# Fitting a nanobody to the acidic face of McrB

An aspartate sits at the end of a loop on McrB, just where the chain enters a helix. Around it lies a surface rich in glutamates and dotted with arginines and small hydrophobic patches. McrB is a mitomycin resistance protein from Streptomyces lavendulae, and this surface was the site for a designed nanobody.

The target sequence: MTSSDGSDLTTLVNVGRSVARYFERIGITEIAQLRDRDPVELYERMSAAFGQRLDPCLLDTVMSAVDQAEGLPARPWWHYTPERKRLLAGEGHDRAGGTAGEGTA

The starting nanobody: QLQLVESGGGLVQAGGSMRLSCAASRNIINYRVGWHRQAPGKQRELVAKIEGELPAYADSVKGRFTISRDNTKNTVYLQMNSLKVEDTAVYYCAALETGARDTYWGQGTQVTVSS

Backbone model:
Amino acid sequence: MTSSDGSDLTTLVNVGRSVARYFERIGITEIAQLRDRDPVELYERMSAAFGQRLDPCLLDTVMSAVDQAEGLPARPWWHYTPERKRLLAGEGHDRAGGTAGEGTA
Amino acid sequence: QLQLVESGGGLVQAGGSMRLSCAASRNIINYRVGWHRQAPGKQRELVAKIEGELPAYADSVKGRFTISRDNTKNTVYLQMNSLKVEDTAVYYCAALETGARDTYWGQGTQVTVSS
Repeated sequence: MTSSDGSDLTTLVNVGRSVARYFERIGITEIAQLRDRDPVELYERMSAAFGQRLDPCLLDTVMSAVDQAEGLPARPWWHYTPERKRLLAGEGHDRAGGTAGEGTA
Repeated sequence: QLQLVESGGGLVQAGGSMRLSCAASRNIINYRVGWHRQAPGKQRELVAKIEGELPAYADSVKGRFTISRDNTKNTVYLQMNSLKVEDTAVYYCAALETGARDTYWGQGTQVTVSS
């Protein structure tokens, strides 16, 4: 039982119980575990753990959570939406369809 | 095996300005790059990062520091204005590739602000 006022994920802005459960599914239960993490990597682990591609808007929330864990100011999740769209579309994670390298050609 | 080299540190009087550079050994367009600092006896803290074109700043430096990148030179800059004695620290550049778990760190550059 490691939940305390400063360690509970739901104390982060934009993180309610449902978002906290996504983090918990991949073994993240405390704010300190978010430091120096890549939000796309976390989102991909969450999607793998649930066996499906999760709502892309979850990534906005993950980006916000990581920023807060690193000591940066809280921002509304929609502040992250343009960069999230670039991260998921521009790199394309082009291996989603199994076509090697087409997204990079 | 991304290599990061910080430069631009040194001694500066309070109220002064300084620009740090973080030169990368390869293209960093798909990296999140941040500046961290560690004062003696304190934990290392993130002071600024740039994620694509989206900068973010710790409250302690907001309005005084500006992070920017020049992808043609594979370099990230930290412009530090209105420097205070409490800004004295070793400043580290760190880069994390999108989707990766491991952060690359530079060796650090000392910034000393004298009153």

Every structure and binding outcome described here was computed rather than measured. A script chose the changes, and each trial applied them to the parent, meaning the best design so far. Residues are numbered sequentially along each chain, without an antibody numbering scheme.

## CDR3 beside Glu41

Trial 1 made Ala100Ser in CDR3, the nanobody's third binding loop, where alanine only grazed the target's Asp38 and Glu41. Predicted binding was probably worse than the parent's, and the change was dropped. Serine made the same faint contacts, which left the result unexplained.

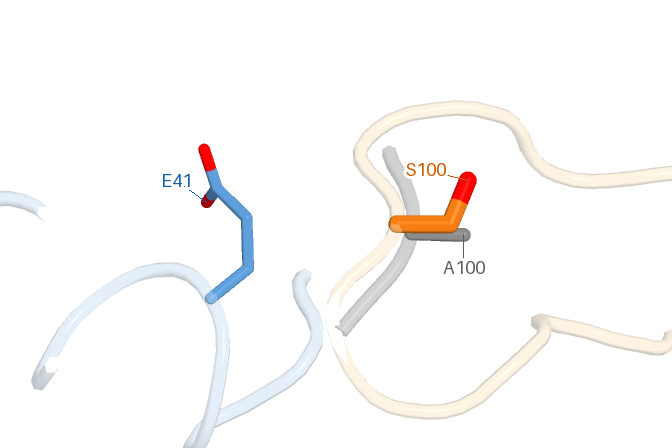
Ala100Ser near the target's Glu41, with the old side chain in gray, the new one in orange and target residues in blue. The close-ups each come from a single predicted structure, whose polar contacts are dashed; some don't hold up in repeat predictions, and the text doesn't count them.

## CDR1 and CDR2 across the site

Trial 2 combined Arg32Lys in CDR1 with Glu51Tyr in CDR2. The arginine had brushed McrB's Asp38 and Pro39, while the glutamate sat near its Asp67. Modelled binding strength was higher, and the pair entered the parent.

Lys32 formed a salt bridge with the target's Glu70 and a hydrogen bond to its Arg37 backbone. Tyr51 hydrogen-bonded to McrB's Asp38 and rested against Pro39 and Leu87. Replacing a repelled acid with a ring that can both pack and donate a hydrogen bond plausibly helped, though neither change was tested alone.

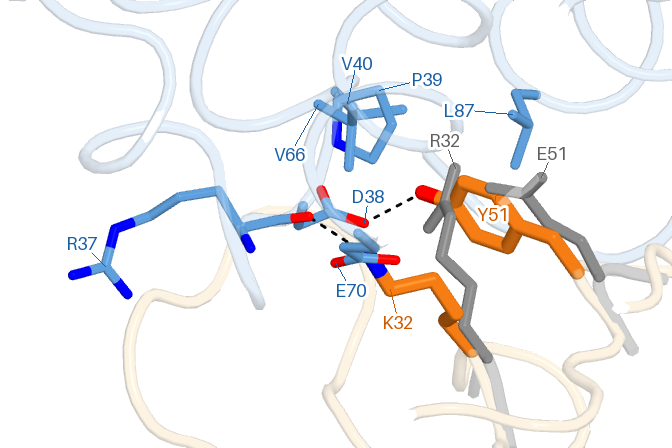
Arg32Lys and Glu51Tyr among the target's Arg37, Asp38, Pro39, Glu70 and Leu87.

Trial 3 tried Tyr51Arg, replacing the ring that touched McrB's Asp38, Pro39 and Leu87. The predicted association seemed to hold, and the parent kept tyrosine. Arginine made salt bridges with the target's Asp38 and Glu83, but the binder's Lys32 and Glu53 each lost a hydrogen bond. Those gains and losses may have cancelled.

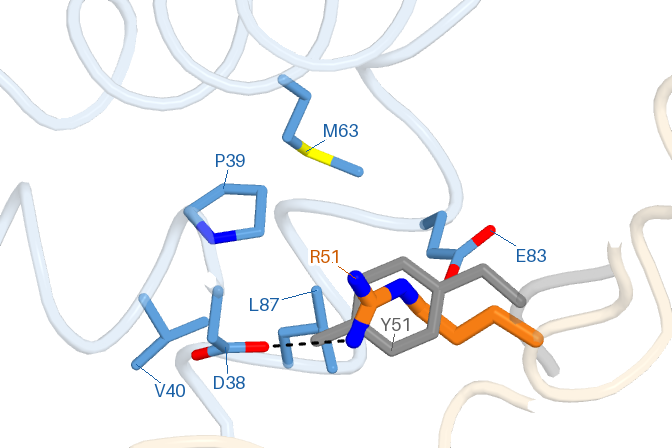
Tyr51Arg with the target's Asp38, Pro39, Glu83 and Leu87.

Trial 4 made Ala56Gly in CDR2, removing a methyl group in faint contact with the target's Asp67 and Leu72. Computed binding improved, and glycine was carried forward. It merely skimmed Leu72, and no contacts were gained. Perhaps the extra room, or glycine's wider range of backbone angles, let the loop settle more comfortably.

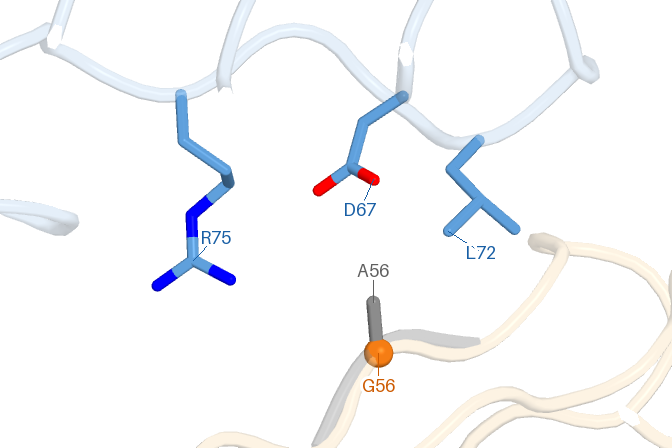
Ala56Gly beside the target's Asp67, Leu72 and Arg75.

Trial 5 paired Leu54Phe with Gly56Phe. The leucine had nestled against McrB's His79, Tyr80 and Glu83, and the glycine lay by its Leu72. Predicted binding was far worse than the parent's, and both changes were discarded. The nanobody could not be placed reliably on the target, so there were no new contacts to read. Two added rings may have been too bulky for this stretch.

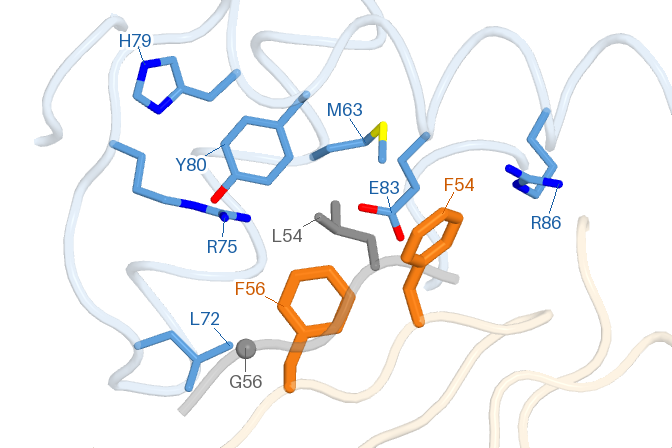
Leu54Phe and Gly56Phe with the target's Leu72, Arg75, His79, Tyr80 and Glu83.

## CDR2 and CDR3 around Asp38 and Leu87

Trial 6 made Thr98Ile in CDR3, where threonine leaned on the target's Val40. Modelled binding strength seemed level with the parent's, so threonine stayed. Isoleucine reached McrB's Leu87 as well as Val40, a natural match for a hydrophobic side chain, but the added packing brought no clear advantage.

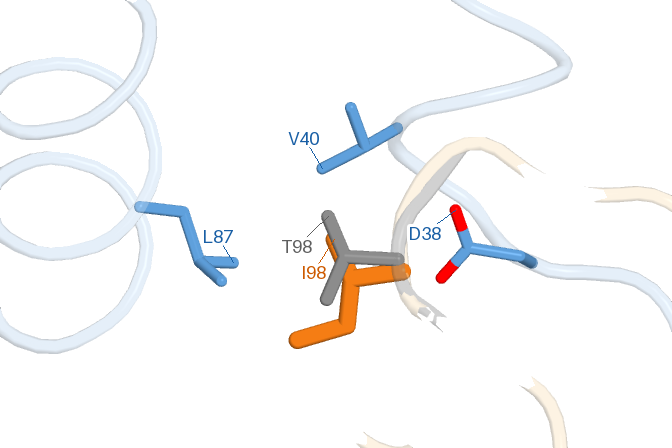
Thr98Ile near the target's Asp38, Val40 and Leu87.

Trial 7 combined Tyr51Arg with Gly99Arg. Both old residues hydrogen-bonded to the target's Asp38, the glycine through its backbone. The predicted association seemed to deteriorate slightly, and the parent stood.

Arg51 formed salt bridges with McrB's Asp38 and Glu83, while Arg99 kept the backbone bond and paired with its Glu44 and Glu91. Meanwhile, the binder's Lys32 and Glu53 lost hydrogen bonds. Exposed salt bridges compete with water and often pay little, so the new ones may not have covered the losses.

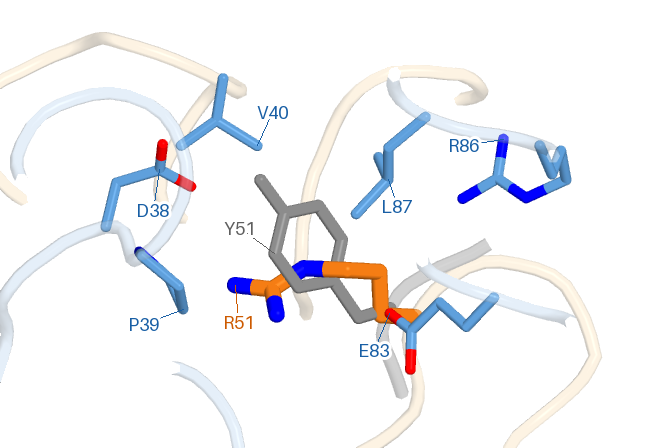
Tyr51Arg among the target's Asp38, Pro39, Glu83 and Leu87.

Trial 8 joined Tyr51Arg to Gly56Leu, replacing the ring on McrB's Asp38, Pro39 and Leu87 and the glycine beside its Leu72. Computed binding suffered badly, and neither change was kept. Leu56 pressed against Leu72, Arg51 paired with the target's Asp67 and Glu83, and the binder's Lys32 switched its salt bridge from Glu70 to Asp38. This reshuffling suggested that the nanobody had shifted, possibly to accommodate the leucine.

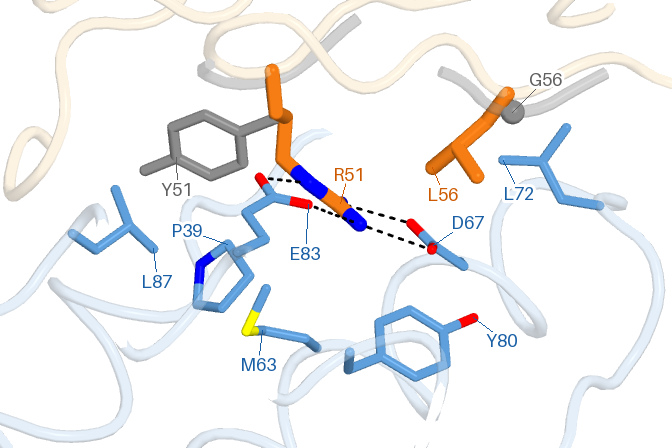
Tyr51Arg and Gly56Leu with the target's Asp67, Leu72, Glu83 and Leu87.

Trial 9 tested Tyr51Arg alone again, now in a parent carrying Gly56, with tyrosine still on the target's Asp38, Pro39 and Leu87. Predicted binding was worse than the parent's, and tyrosine remained.

Arginine paired with McrB's Asp38 but no longer packed against Pro39. The binder's Lys32 lost its hydrogen bond, and its Glu53 let go of the target's Glu83 and Arg86. A change that had been neutral in trial 3 now carried a cost, perhaps because this parent had a better-settled loop to disturb.

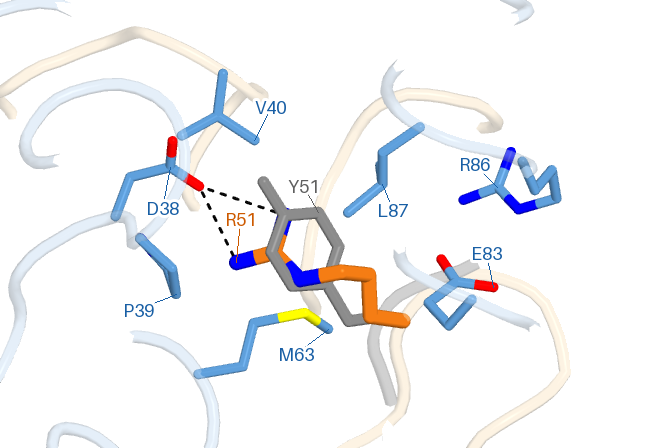
Tyr51Arg beside the target's Asp38, Pro39, Glu83, Arg86 and Leu87.

## Along the margins of the site

Trial 10 made Glu97His at a CDR3 position that hardly met the target's Asp38. Modelled binding strength seemed unchanged, and the parent kept glutamate. Histidine stayed just as remote, so this side chain probably had little part in the interface.

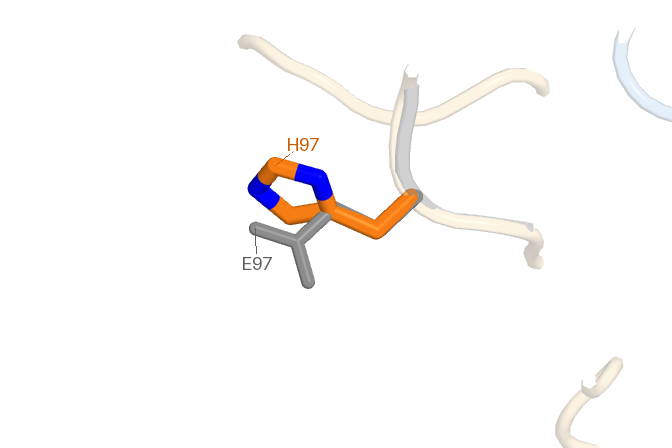
Glu97His, with no target residue close enough to be drawn.

Trial 11 tried Ala58Tyr in CDR2, where alanine lightly touched McrB's Leu72 and Pro73. The predicted association deteriorated sharply, and alanine stayed. Tyrosine lay against the target's Gly71, while the binder's Asp59 came away from Pro73 and its Glu53 lost the salt bridge to Arg86. The ring may have been too large to fit beside this target loop. A residue with few contacts does not necessarily have room to grow.

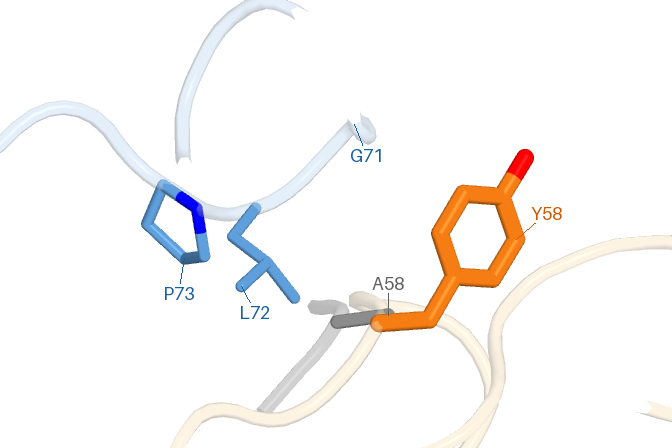
Ala58Tyr next to the target's Gly71, Leu72 and Pro73.

Trial 12 made Gly99Tyr, at the glycine whose backbone bonded to the target's Asp38. Computed binding suffered, and the change was set aside. Tyrosine preserved that bond and added packing with McrB's Val40, Glu44 and Glu91, but the binder's framework residue Leu46 lost contact with Glu70. The same loss had accompanied Arg99 in trial 7, hinting that bulk here could tilt the nanobody.

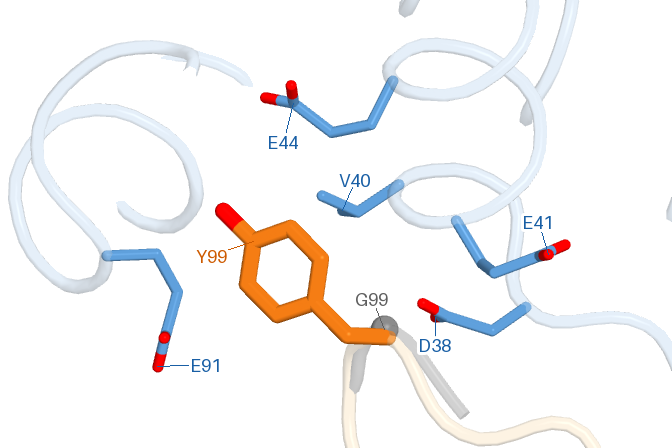
Gly99Tyr with the target's Asp38, Val40, Glu44 and Glu91.

## CDR2 against Glu83 and Arg86

Trial 13 shortened an acid with Glu53Asp. The glutamate had a salt bridge to McrB's Arg86 and a backbone hydrogen bond to its Glu83. Predicted binding was on par with the parent's, and glutamate was retained. Aspartate made both interactions too, suggesting that either length could serve.

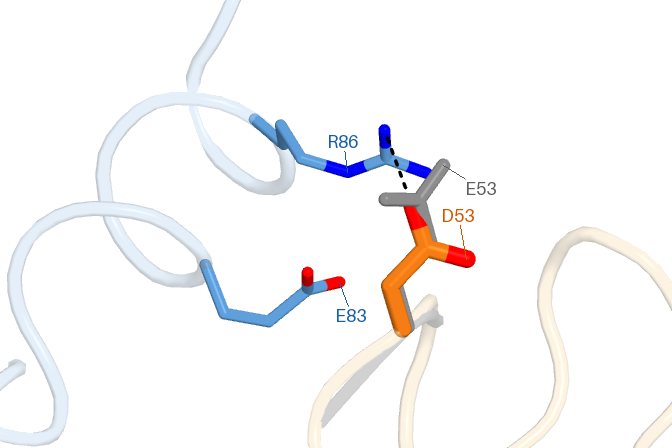
Glu53Asp beside the target's Glu83 and Arg86.

Trial 14 combined Tyr51Ile with Gly52Asn. Tyrosine had engaged the target's Asp38, Pro39 and Leu87, while glycine just reached Glu83. Modelled binding strength was far lower than the parent's, and the pair was dropped.

Ile51 packed against McrB's Glu83 and Leu87 but had no hydroxyl to offer Asp38. Asn52 hydrogen-bonded to Glu83, while the binder's Glu53 lost both its hydrogen bond and its salt bridge. Losing the ring, losing a flexible glycine, or both could have been responsible.

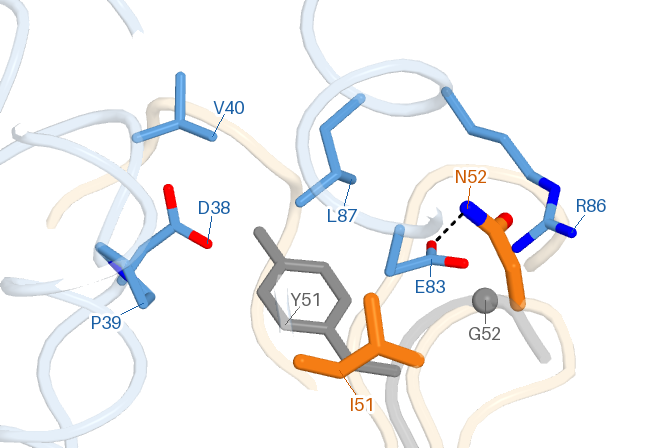
Tyr51Ile and Gly52Asn among the target's Asp38, Pro39, Glu83, Arg86 and Leu87.

## CDR3 and CDR1 along the Asp38 loop

Trial 15 paired Thr98Ile with Ala100Gly. Threonine rested on McrB's Val40, and alanine skimmed its Asp38 and Glu41. The predicted association seemed to improve slightly, making this the new parent.

Ile98 packed against the target's Asp38, Val40 and Leu87, while Gly100 remained at the fringe. The binder's Tyr51 gained contact with McrB's Met63 and a hydrogen bond to its Val40 backbone. Thr98Ile alone had produced most of these contacts without a clear benefit, so the small gain may have come from glycine or from the combination.

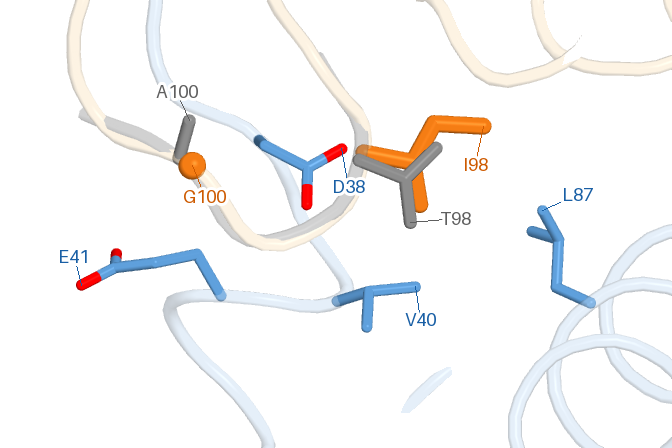
Thr98Ile and Ala100Gly with the target's Asp38, Val40, Glu41 and Leu87.

Trial 16 made Lys32Trp and Thr103Tyr. Lysine had linked the target's Glu70 and Arg37 backbone, while threonine scarcely reached Asp36. Computed binding suffered, and the parent was unchanged. Tyr103 lay against McrB's Asp36, and Trp32 touched its Leu87 and hydrogen-bonded to Asp38. The binder's Tyr51 turned from Asp38 to Asp67. Tryptophan may have displaced it while also forfeiting lysine's bonds, although the two changes were not separated.

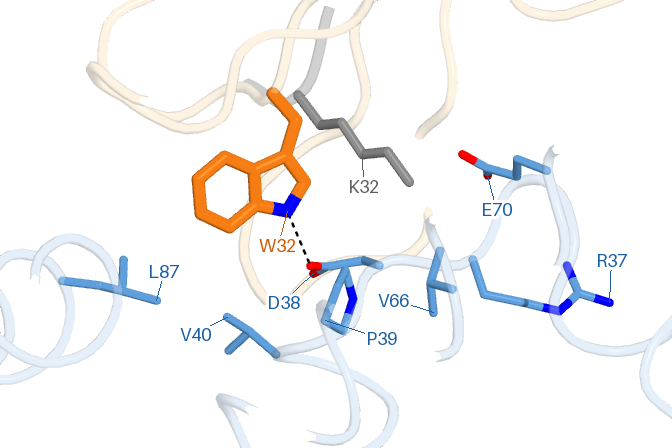
Lys32Trp among the target's Arg37, Asp38, Glu70 and Leu87.

## The Leu72 and Glu41 flanks

Trial 17 tried Gly56Val, at the glycine that grazed McrB's Leu72. Predicted binding was far worse than the parent's, and glycine stayed. Valine packed against the target's Leu72 and Arg75, but the binder's Lys32 lost Glu70 and its Tyr51 lost Asp38. With only one change involved, this was the clearest sign that bulk at position 56 could disturb contacts across the interface.

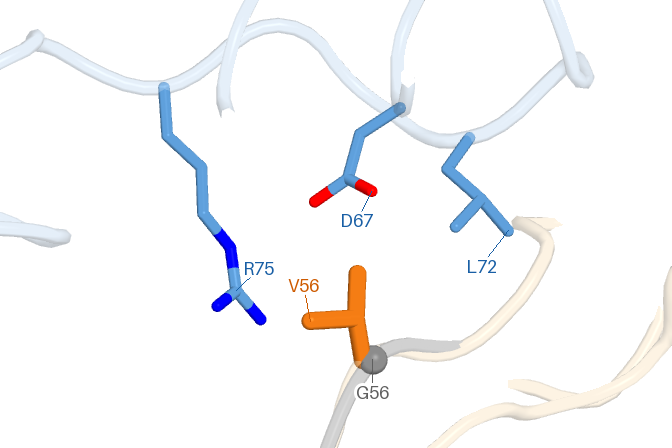
Gly56Val near the target's Asp67, Leu72 and Arg75.

Trial 18 made Arg101Lys in CDR3. Arginine formed a salt bridge with the target's Glu41 but also sat near its positively charged Arg45. Modelled binding strength seemed level, and the parent kept arginine. Lysine still touched Glu41, with neither the salt bridge nor the close approach to Arg45, so an attraction and a repulsion may have disappeared together.

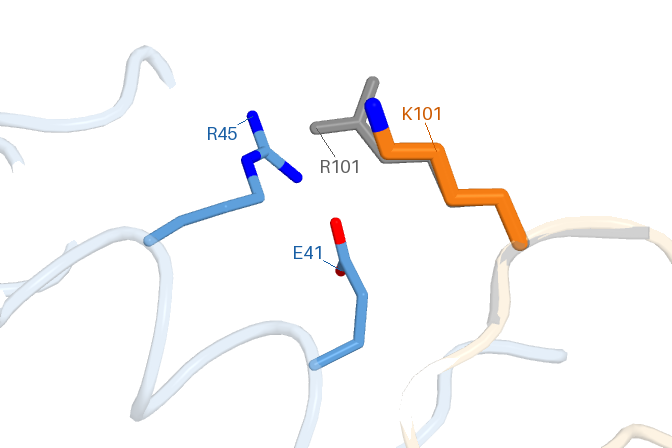
Arg101Lys beside the target's Glu41 and Arg45.

Trial 19 combined Lys32Arg with Gly56Ser. Lysine held McrB's Arg37 backbone and Glu70, and glycine lay beside its Leu72. The predicted association deteriorated greatly, and neither change was adopted.

Arg32 reproduced lysine's bonds, and Ser56 added a hydrogen bond to the target's Arg75. However, the binder's Tyr51 lost its packing against Asp38 and its bond to the Val40 backbone, and its Leu54 left His79. Given the other results at position 56, serine was the likelier cause, though this trial did not isolate it.

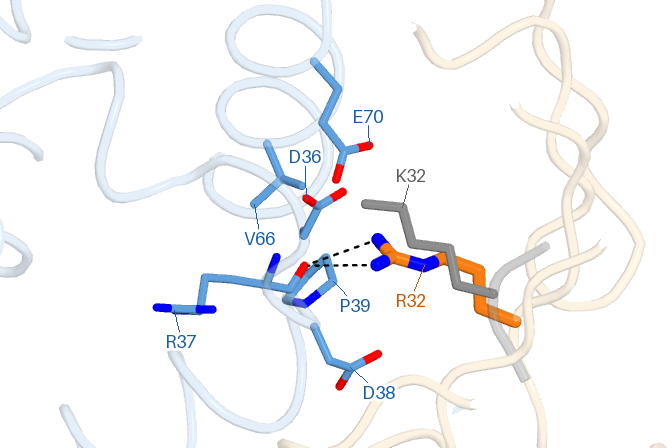
Lys32Arg with the target's Arg37, Asp38 and Glu70.

## The whole interface

The best design came from trial 15 and carried Arg32Lys, Glu51Tyr, Ala56Gly, Thr98Ile and Ala100Gly. It was predicted to bind far better than the starting nanobody, with a confidently modelled interface.

Its sequence: QLQLVESGGGLVQAGGSMRLSCAASRNIINYKVGWHRQAPGKQRELVAKIYGELPGYADSVKGRFTISRDNTKNTVYLQMNSLKVEDTAVYYCAALEIGGRDTYWGQGTQVTVSS

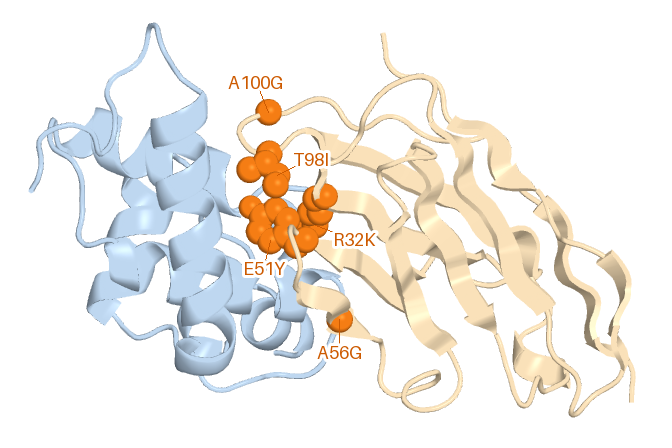
The final complex, with McrB in pale blue, the nanobody in pale orange and side chains that differ from the start as orange spheres.

The predictions favored a binder organized around McrB's Asp38. Tyrosine at binder position 51 suited it best, offering a hydrogen bond while its ring packed against the target's Pro39, Met63 and Leu87. Lysine at 32 tied the target's Arg37 backbone to Glu70. From CDR3, Leu96 and Ile98 supplied packing, though threonine at 98 did about as well, and Gly99 bonded to Asp38 through its backbone.

Around that core, the favored design kept Leu46 and Lys49 against the target's Leu72, with the lysine also pairing with Asp67. It placed Leu54 on McrB's His79 and Tyr80, and an acid at 53 opposite Arg86. Either acid served there, and the models also tolerated histidine at 97 and lysine at 101.

The predictions disfavored added bulk near the target's Leu72 loop, preferring glycine at binder position 56 and alanine over tyrosine at 58. They also argued against large side chains at 99, and gave no reward for extra arginines despite the acidic surface. New contacts tended not to pay when they came at the expense of those made by the binder's Lys32, Tyr51 and Glu53.